Client: My target is Nodulation protein A from Mesorhizobium sp.: MRSAVQWRLCWENDLQLTDHVELSDFFRKIYGRIGSFDAKPFEGGRSWAGARPEVRLIASDAQGIAAHVGILRRFIKVGEVDFLVAELGLYGVRPDLEKLGISFSMRMVHPVLQQLAVPFAFGTVRHAMRSHVERFCREGIAAIVPGVKVRSSRANVHHDLPSTRLEDVIVLVSPIGRSIDEWPPGDVIDRNGSEL

The starting minibinder is: SDDDDELDDDLQAKLLKIQMIYSLIVRRGNRPKYKEKSEADLAELKKTYEEVKKSLAKSKANFKEIKKQAKAVDKQIEELEALL

Backbone model:
Amino acid sequence: MRSAVQWRLCWENDLQLTDHVELSDFFRKIYGRIGSFDAKPFEGGRSWAGARPEVRLIASDAQGIAAHVGILRRFIKVGEVDFLVAELGLYGVRPDLEKLGISFSMRMVHPVLQQLAVPFAFGTVRHAMRSHVERFCREGIAAIVPGVKVRSSRANVHHDLPSTRLEDVIVLVSPIGRSIDEWPPGDVIDRNGSEL
Amino acid sequence: SDDDDELDDDLQAKLLKIQMIYSLIVRRGNRPKYKEKSEADLAELKKTYEEVKKSLAKSKANFKEIKKQAKAVDKQIEELEALL
């Protein structure tokens, strides 16, 4: 039997300062492995980098926080179409649980997404993660939207950099009671704000 | 075993779904028009939620008992979804 990992759902406006501090410690450890630039937003007890989530799914065990997924309903523009999605981001998993894969967390997220009455879940990942993403897509959970770039605002903590960027990233979508064929055409997706 | 972990994960996913439904009913009830209905719906949901939590705490039972509890939770979720 795996270690006893317990998941909880938290609305953002119910989090207390102590929750933010605990999460910021978790994110500094997770993103600090990538580099100091990626960990910088989580200094000072901040538990978000760009956009704040609406809802968080948090896994914990005896060692503390084990995994996190943030969810934010937001309007995005794909080509000429504005529509509501659930953006997923602020993904993290403690290194000892990495072998469980992204399916471990998404299994908990999907039933929650079904209650949000949006047509798609939406997310972006670095190109370095392509092989993990392709495996995930073969399982039928999500699809890569090819040939698109994403316009986003930069996180406030990086205020010495340009305020807006056009990103070359992997775009993942997961239909919620829809067909992937209903995803609008377009080669630019405007996030209308910062990345989650 | 792996089967026990899968059923435990299944029950946790159902609990998260119930928590989201609960939250949505609470938020609807912050509007005066829906307060009374939301209070009634929440009273019923609290009973279900506590039953599911107890089942999860006991989910280390043999495979047959876990499957039985998962079926019971599915039925309760269907009833709760009808409230939204």

Where do they meet?

Consultant: The binder's first helix lies along target strand and helix residues. Its Leu16 and Met20 cover a largely hydrophobic surface, including target Trp7, Leu9, Met108 and Val112. Binder Gln12 hydrogen-bonds to the target backbone, and binder Asp9 pairs with target Arg2 and Arg107. All structures and binding effects here are predictions, so experiments might disagree.

Client: What does Glu6Thr + Leu24Pro + Lys60Met do to the binder?

Consultant: It is expected to hurt badly. Binder Leu24 originally rests against target Gln115, and the variant cannot be placed reliably. Proline plausibly disrupts the binding helix, though its effect isn't isolated.

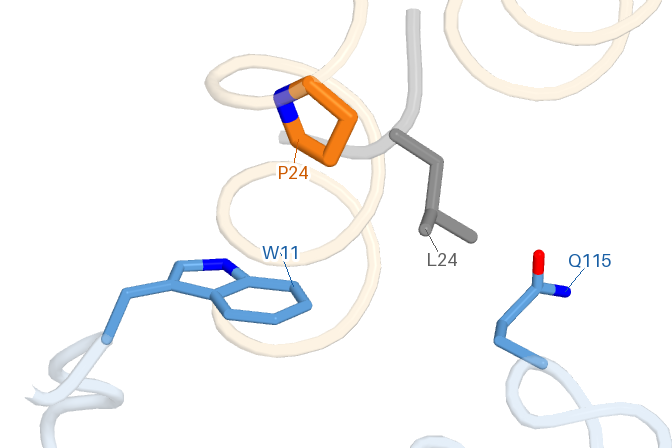
Leu24Pro near target Trp11 and Gln115, with the old side chain gray, the new one orange and target residues blue. These views use one predicted model apiece and draw its polar contacts as dashes; some don't hold up in repeat predictions, and the text doesn't count them.

Client: And Asp9Tyr + Asp10Gln + Ser23Tyr?

Consultant: That is expected to hurt. Binder Tyr9 reaches target Ser3 and Phe104 but gives up both arginine salt bridges, while binder Tyr23 adds a hydrogen bond to target Glu54. Other binder acids take over the arginines, so the cause is unclear.

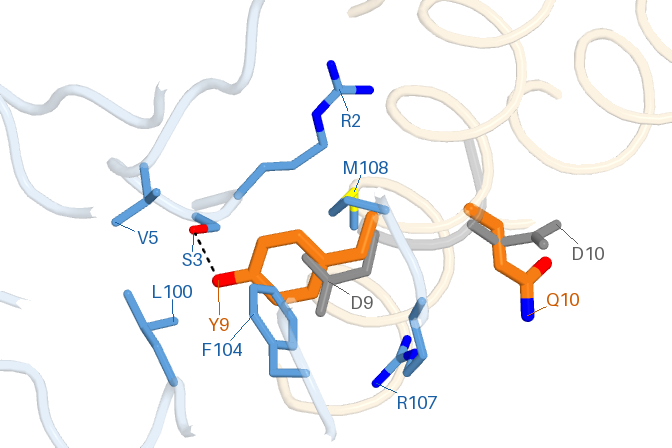
Asp9Tyr + Asp10Gln with target Arg2, Ser3, Phe104 and Arg107.

Client: What about Met20Ile + Glu65Gly + Glu78Lys?

Consultant: Expect it to hurt. Binder Ile20 keeps most of methionine's contacts but misses target Val55, perhaps because it is shorter. The other two positions have no lasting target contact before or after.

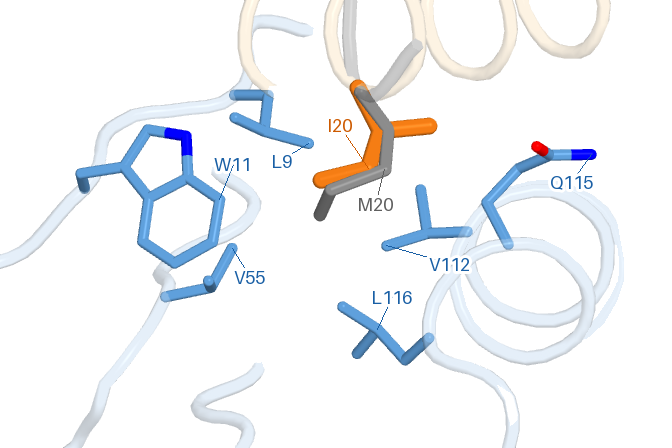
Met20Ile among target Leu9, Trp11, Val55 and Val112.

Client: How does Glu6Asp + Gln12Thr fare?

Consultant: The pair is predicted to hurt, leaving the binder's placement uncertain. Binder Gln12 bonds to the backbone of target Val5 and Trp7, which threonine may be too short to reach, but either replacement could be responsible.

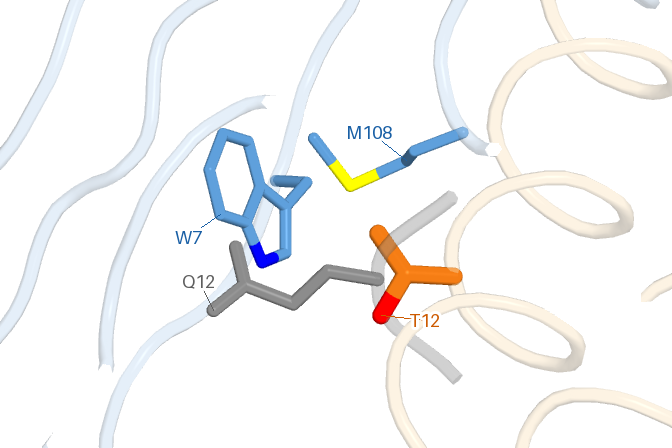
Gln12Thr with target Trp7 and Met108, the old binder overlaid on the new pose.

Client: Glu6Asp + Leu24Tyr + Arg27Phe?

Consultant: This is expected to hurt severely. Binder Leu24 and Arg27 originally lie against target Gln115 and Trp11, respectively. Two rings might crowd that end, although there is no dependable pose to check.

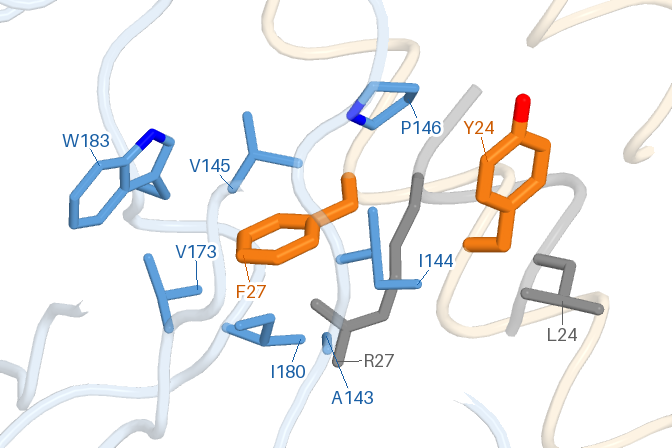
Leu24Tyr + Arg27Phe with target Ile144 and Trp183, the old binder overlaid on the new pose.

Client: What of Glu6Asp + Met20Ile + Leu84Glu?

Consultant: It is predicted to hurt. Binder Glu6 and Leu84 only graze the target to begin with, whereas Met20 is central. The new contacts are too uncertain to interpret.

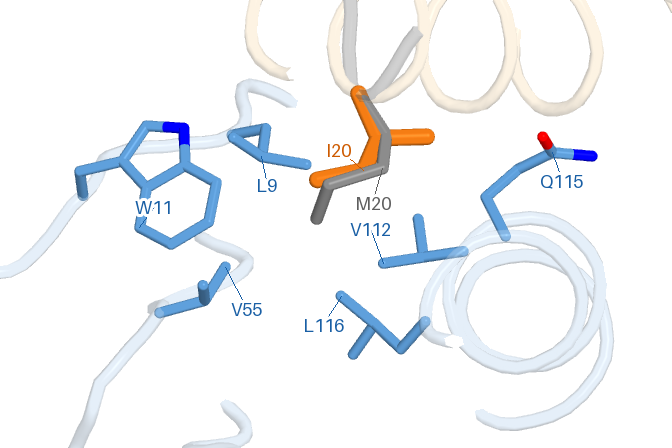
Met20Ile with target Leu9, Val55 and Leu116.

Client: And just Glu6Asp + Met20Ile?

Consultant: That is also expected to hurt, again without a trustworthy pose. Keeping binder Leu84 doesn't rescue the pair, whose separate effects remain unknown.

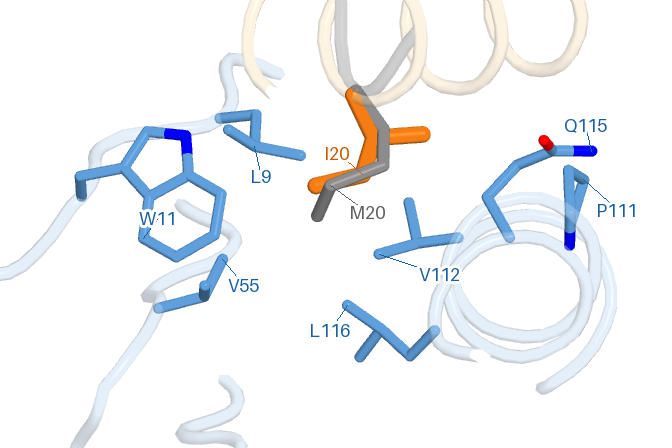
Met20Ile with target Val55, Pro111 and Val112.

Client: How about Lys17Thr + Met20Asn + Arg27Leu?

Consultant: Expect it to hurt greatly. No clear binding arrangement emerges. Polar asparagine probably suits methionine's greasy surroundings poorly, and the variant also removes long side chains lying on target Pro111 and Trp11. The starting design remains the current lead.

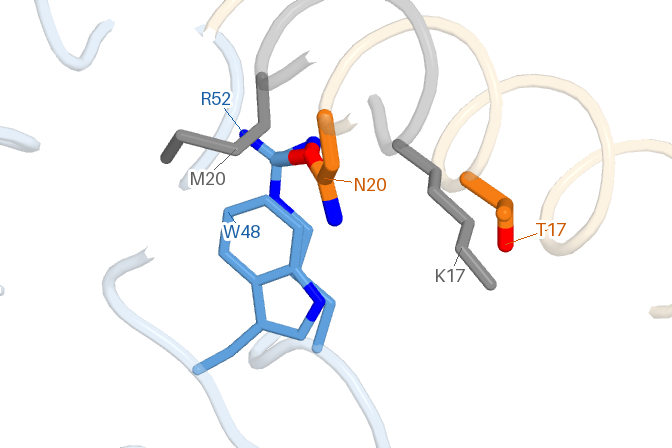
Lys17Thr + Met20Asn with target Trp48 and Arg52, the old binder overlaid on the new pose.

Client: What does Asp5Phe + Asp9Phe + Gln12Leu do?

Consultant: It is expected to help greatly, and becomes the current lead. Binder Leu12 rests on target Trp7 without glutamine's hydrogen bonds, and binder Ala13 now meets target Met108 and Pro111. Yet neither phenylalanine makes much contact, and the salt bridges from position 9 disappear. Hydrophobic packing may contribute, but the contacts don't explain so large a gain.

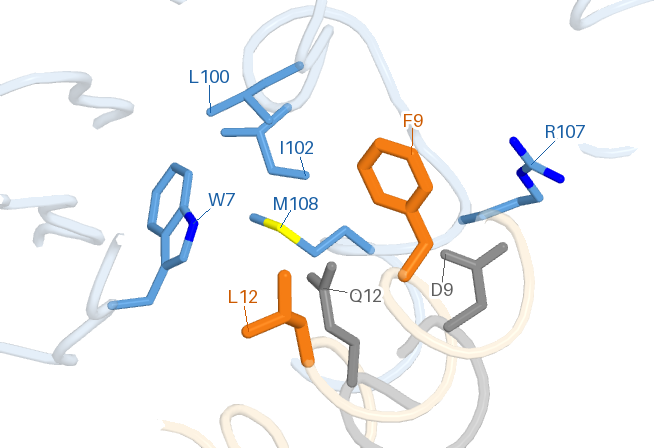
Asp9Phe + Gln12Leu with target Trp7, Arg107 and Met108, the old binder overlaid on the new pose.

Client: From there, Lys17Tyr + Ile21His?

Consultant: Those are predicted to hurt badly. Both original side chains lean on target Gln115, with the lysine also covering target Pro111. Rings may fit less well there, but the variant's placement is unresolved.

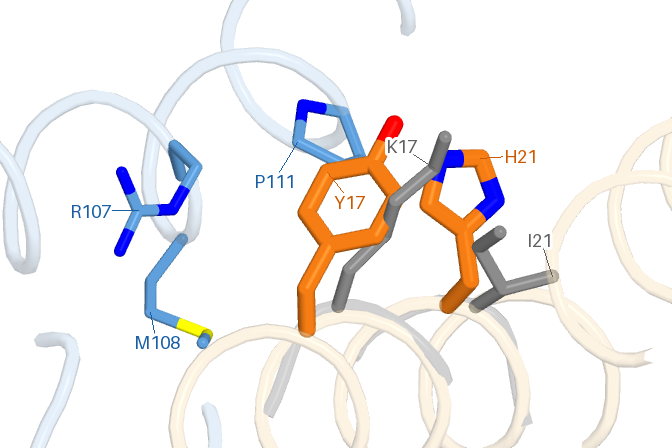
Lys17Tyr + Ile21His with target Arg107, Met108 and Pro111, the old binder overlaid on the new pose.

Client: And Phe5Asp + Asp8Tyr + Glu65Asn?

Consultant: Little change is expected, so the current lead stays. Binder Asp5 gains a salt bridge to target Arg2, and binder Tyr8 bonds to the backbone of target Ser3 and Val5. Binder position 65 shifts from target Ala4 to Gln6. Losing the bond from binder Gln69 to the backbone of target Trp7 may offset those additions.

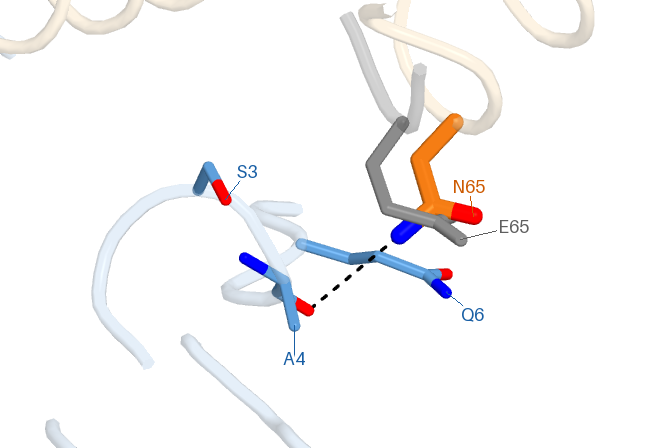
Glu65Asn near target Ser3, Ala4 and Gln6.

Client: What about Leu12Val + Met20Val + Gln69His?

Consultant: The prediction is roughly neutral, and they aren't kept. Binder Val12 adds target Met108, but binder Val20 loses target Val55 and Leu116, and binder His69 lacks glutamine's backbone bond. Apparently a smaller hydrophobic residue at position 20 is tolerable in this combination.

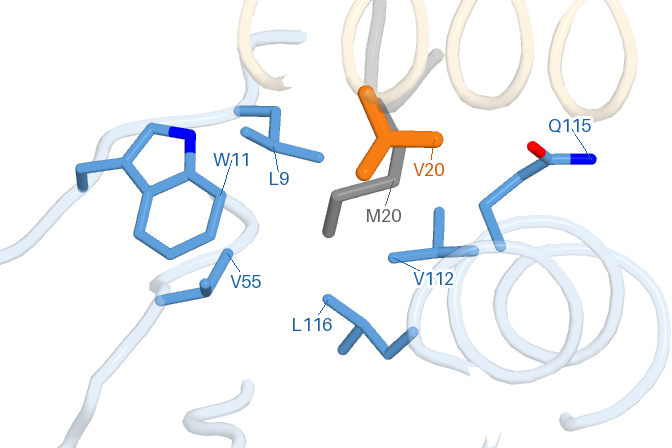
Met20Val among target Leu9, Val55, Val112 and Leu116.

Client: Phe5Asp + Glu65Asn by themselves?

Consultant: They are expected to help slightly, and join the current lead. Binder Asp5 pairs with target Arg2, where phenylalanine had no stable partner. Binder Asn65 bonds to the backbone of target Ser3 and Ala4, where glutamate merely touched the alanine. Comparison with the earlier triple suggests Asp8Tyr adds nothing in this setting.

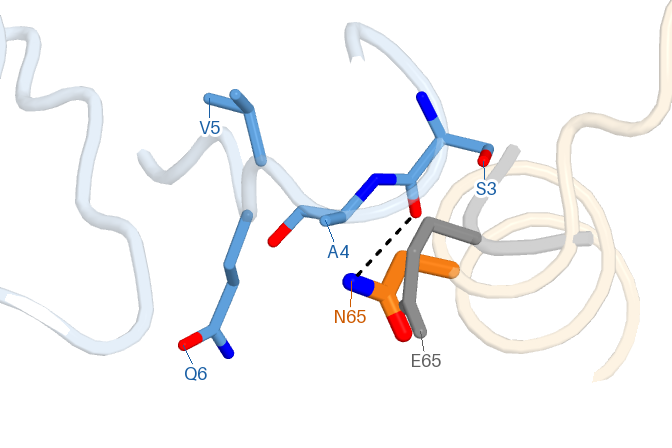
Glu65Asn beside target Ser3, Ala4, Val5 and Gln6.

Client: How does Asp8Tyr + Leu12Gln + Lys33Glu fare?

Consultant: This set is expected to help, and is carried forward. Where aspartate only brushed target Arg2, binder Tyr8 bonds to the backbone of target Ser3 and Val5. Binder Gln12 restores a backbone bond to target Trp7, which leucine's side chain cannot make. Binder position 33 stays off the interface. Tyrosine and glutamine may work together along this stretch, though no variant isolates that.

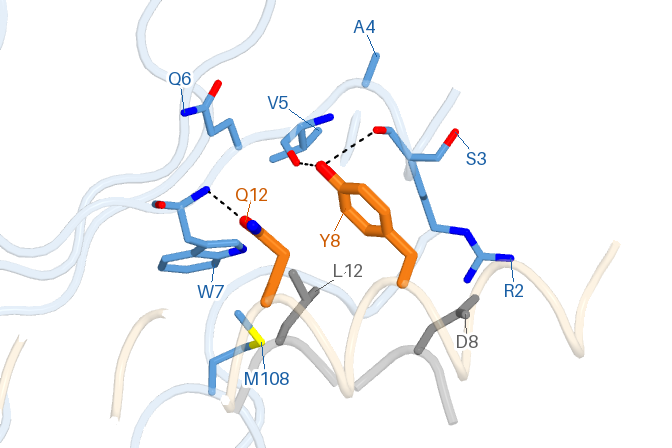
Asp8Tyr + Leu12Gln along target Ser3, Val5, Gln6 and Trp7.

Client: And Phe9Asp + Leu42Phe?

Consultant: Expect them to help a little; both enter the current lead. Phenylalanine at binder position 9 lay against target Arg2 and Met108. Aspartate keeps those contacts and forms salt bridges with target Arg2 and Arg107. Charge pairing is a plausible reason, although binder Phe42, outside the interface, could act indirectly.

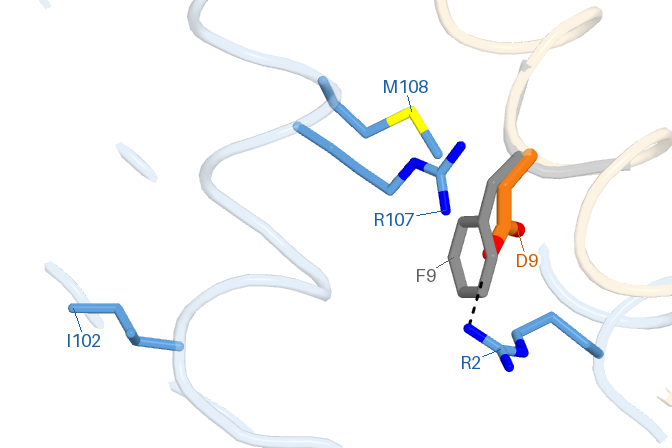
Phe9Asp with target Arg2, Arg107 and Met108.

Client: What about Asp9Phe + Ile21His + Arg27Phe?

Consultant: That is predicted to hurt, so the current lead stands. Binder His21 adds hydrogen bonds to target Gln115, and binder Phe27 keeps the contact with target Trp11, but position 9 loses its salt bridges. That loss may matter here, though Asp9Phe was also part of the large earlier gain.

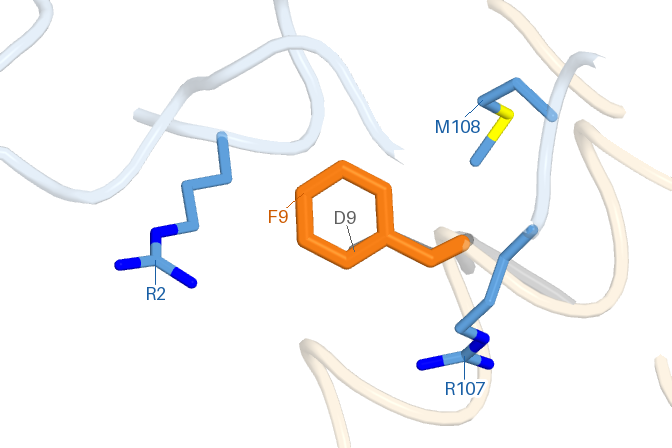
Asp9Phe with target Arg2, Arg107 and Met108.

Client: Which design comes out best?

Consultant: The current lead, predicted to be far better than the start: SDDDDELYDDLQAKLLKIQMIYSLIVRRGNRPEYKEKSEADFAELKKTYEEVKKSLAKSKANFKNIKKQAKAVDKQIEELEALL

Its net replacements are Asp8Tyr + Lys33Glu + Leu42Phe + Glu65Asn. All three replacements from the biggest step have reverted, which suggests that a residue's value depends on its companions.

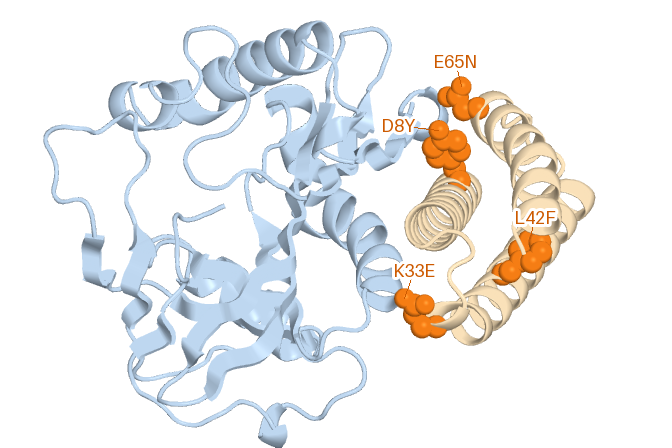
The final complex, with the target pale blue, the binder pale orange and side chains differing from the start as orange spheres.

Client: So what does this target want from a binder?

Consultant: The predictions favor a helix with a hydrophobic center: binder Leu16 against target Trp7 and Met108, and binder Met20 reaching target Leu9, Val55, Val112 and Leu116. Binder Lys17, Ile21, Ser23, Leu24 and Arg27 together cover target Gln115 and Trp11.

Toward the target's N-terminus, they favor side chains that hydrogen-bond to its backbone, namely binder Tyr8, Gln12 and Asn65, although leucine also serves at position 12. In that setting, they lean toward aspartate at binder position 9, between target Arg2 and Arg107.

They argue against proline in the binding helix, isoleucine or asparagine at binder position 20, and rings at binder positions 17, 21, 23, 24 and 27. Those warnings all come from combined replacements, so each is tentative on its own.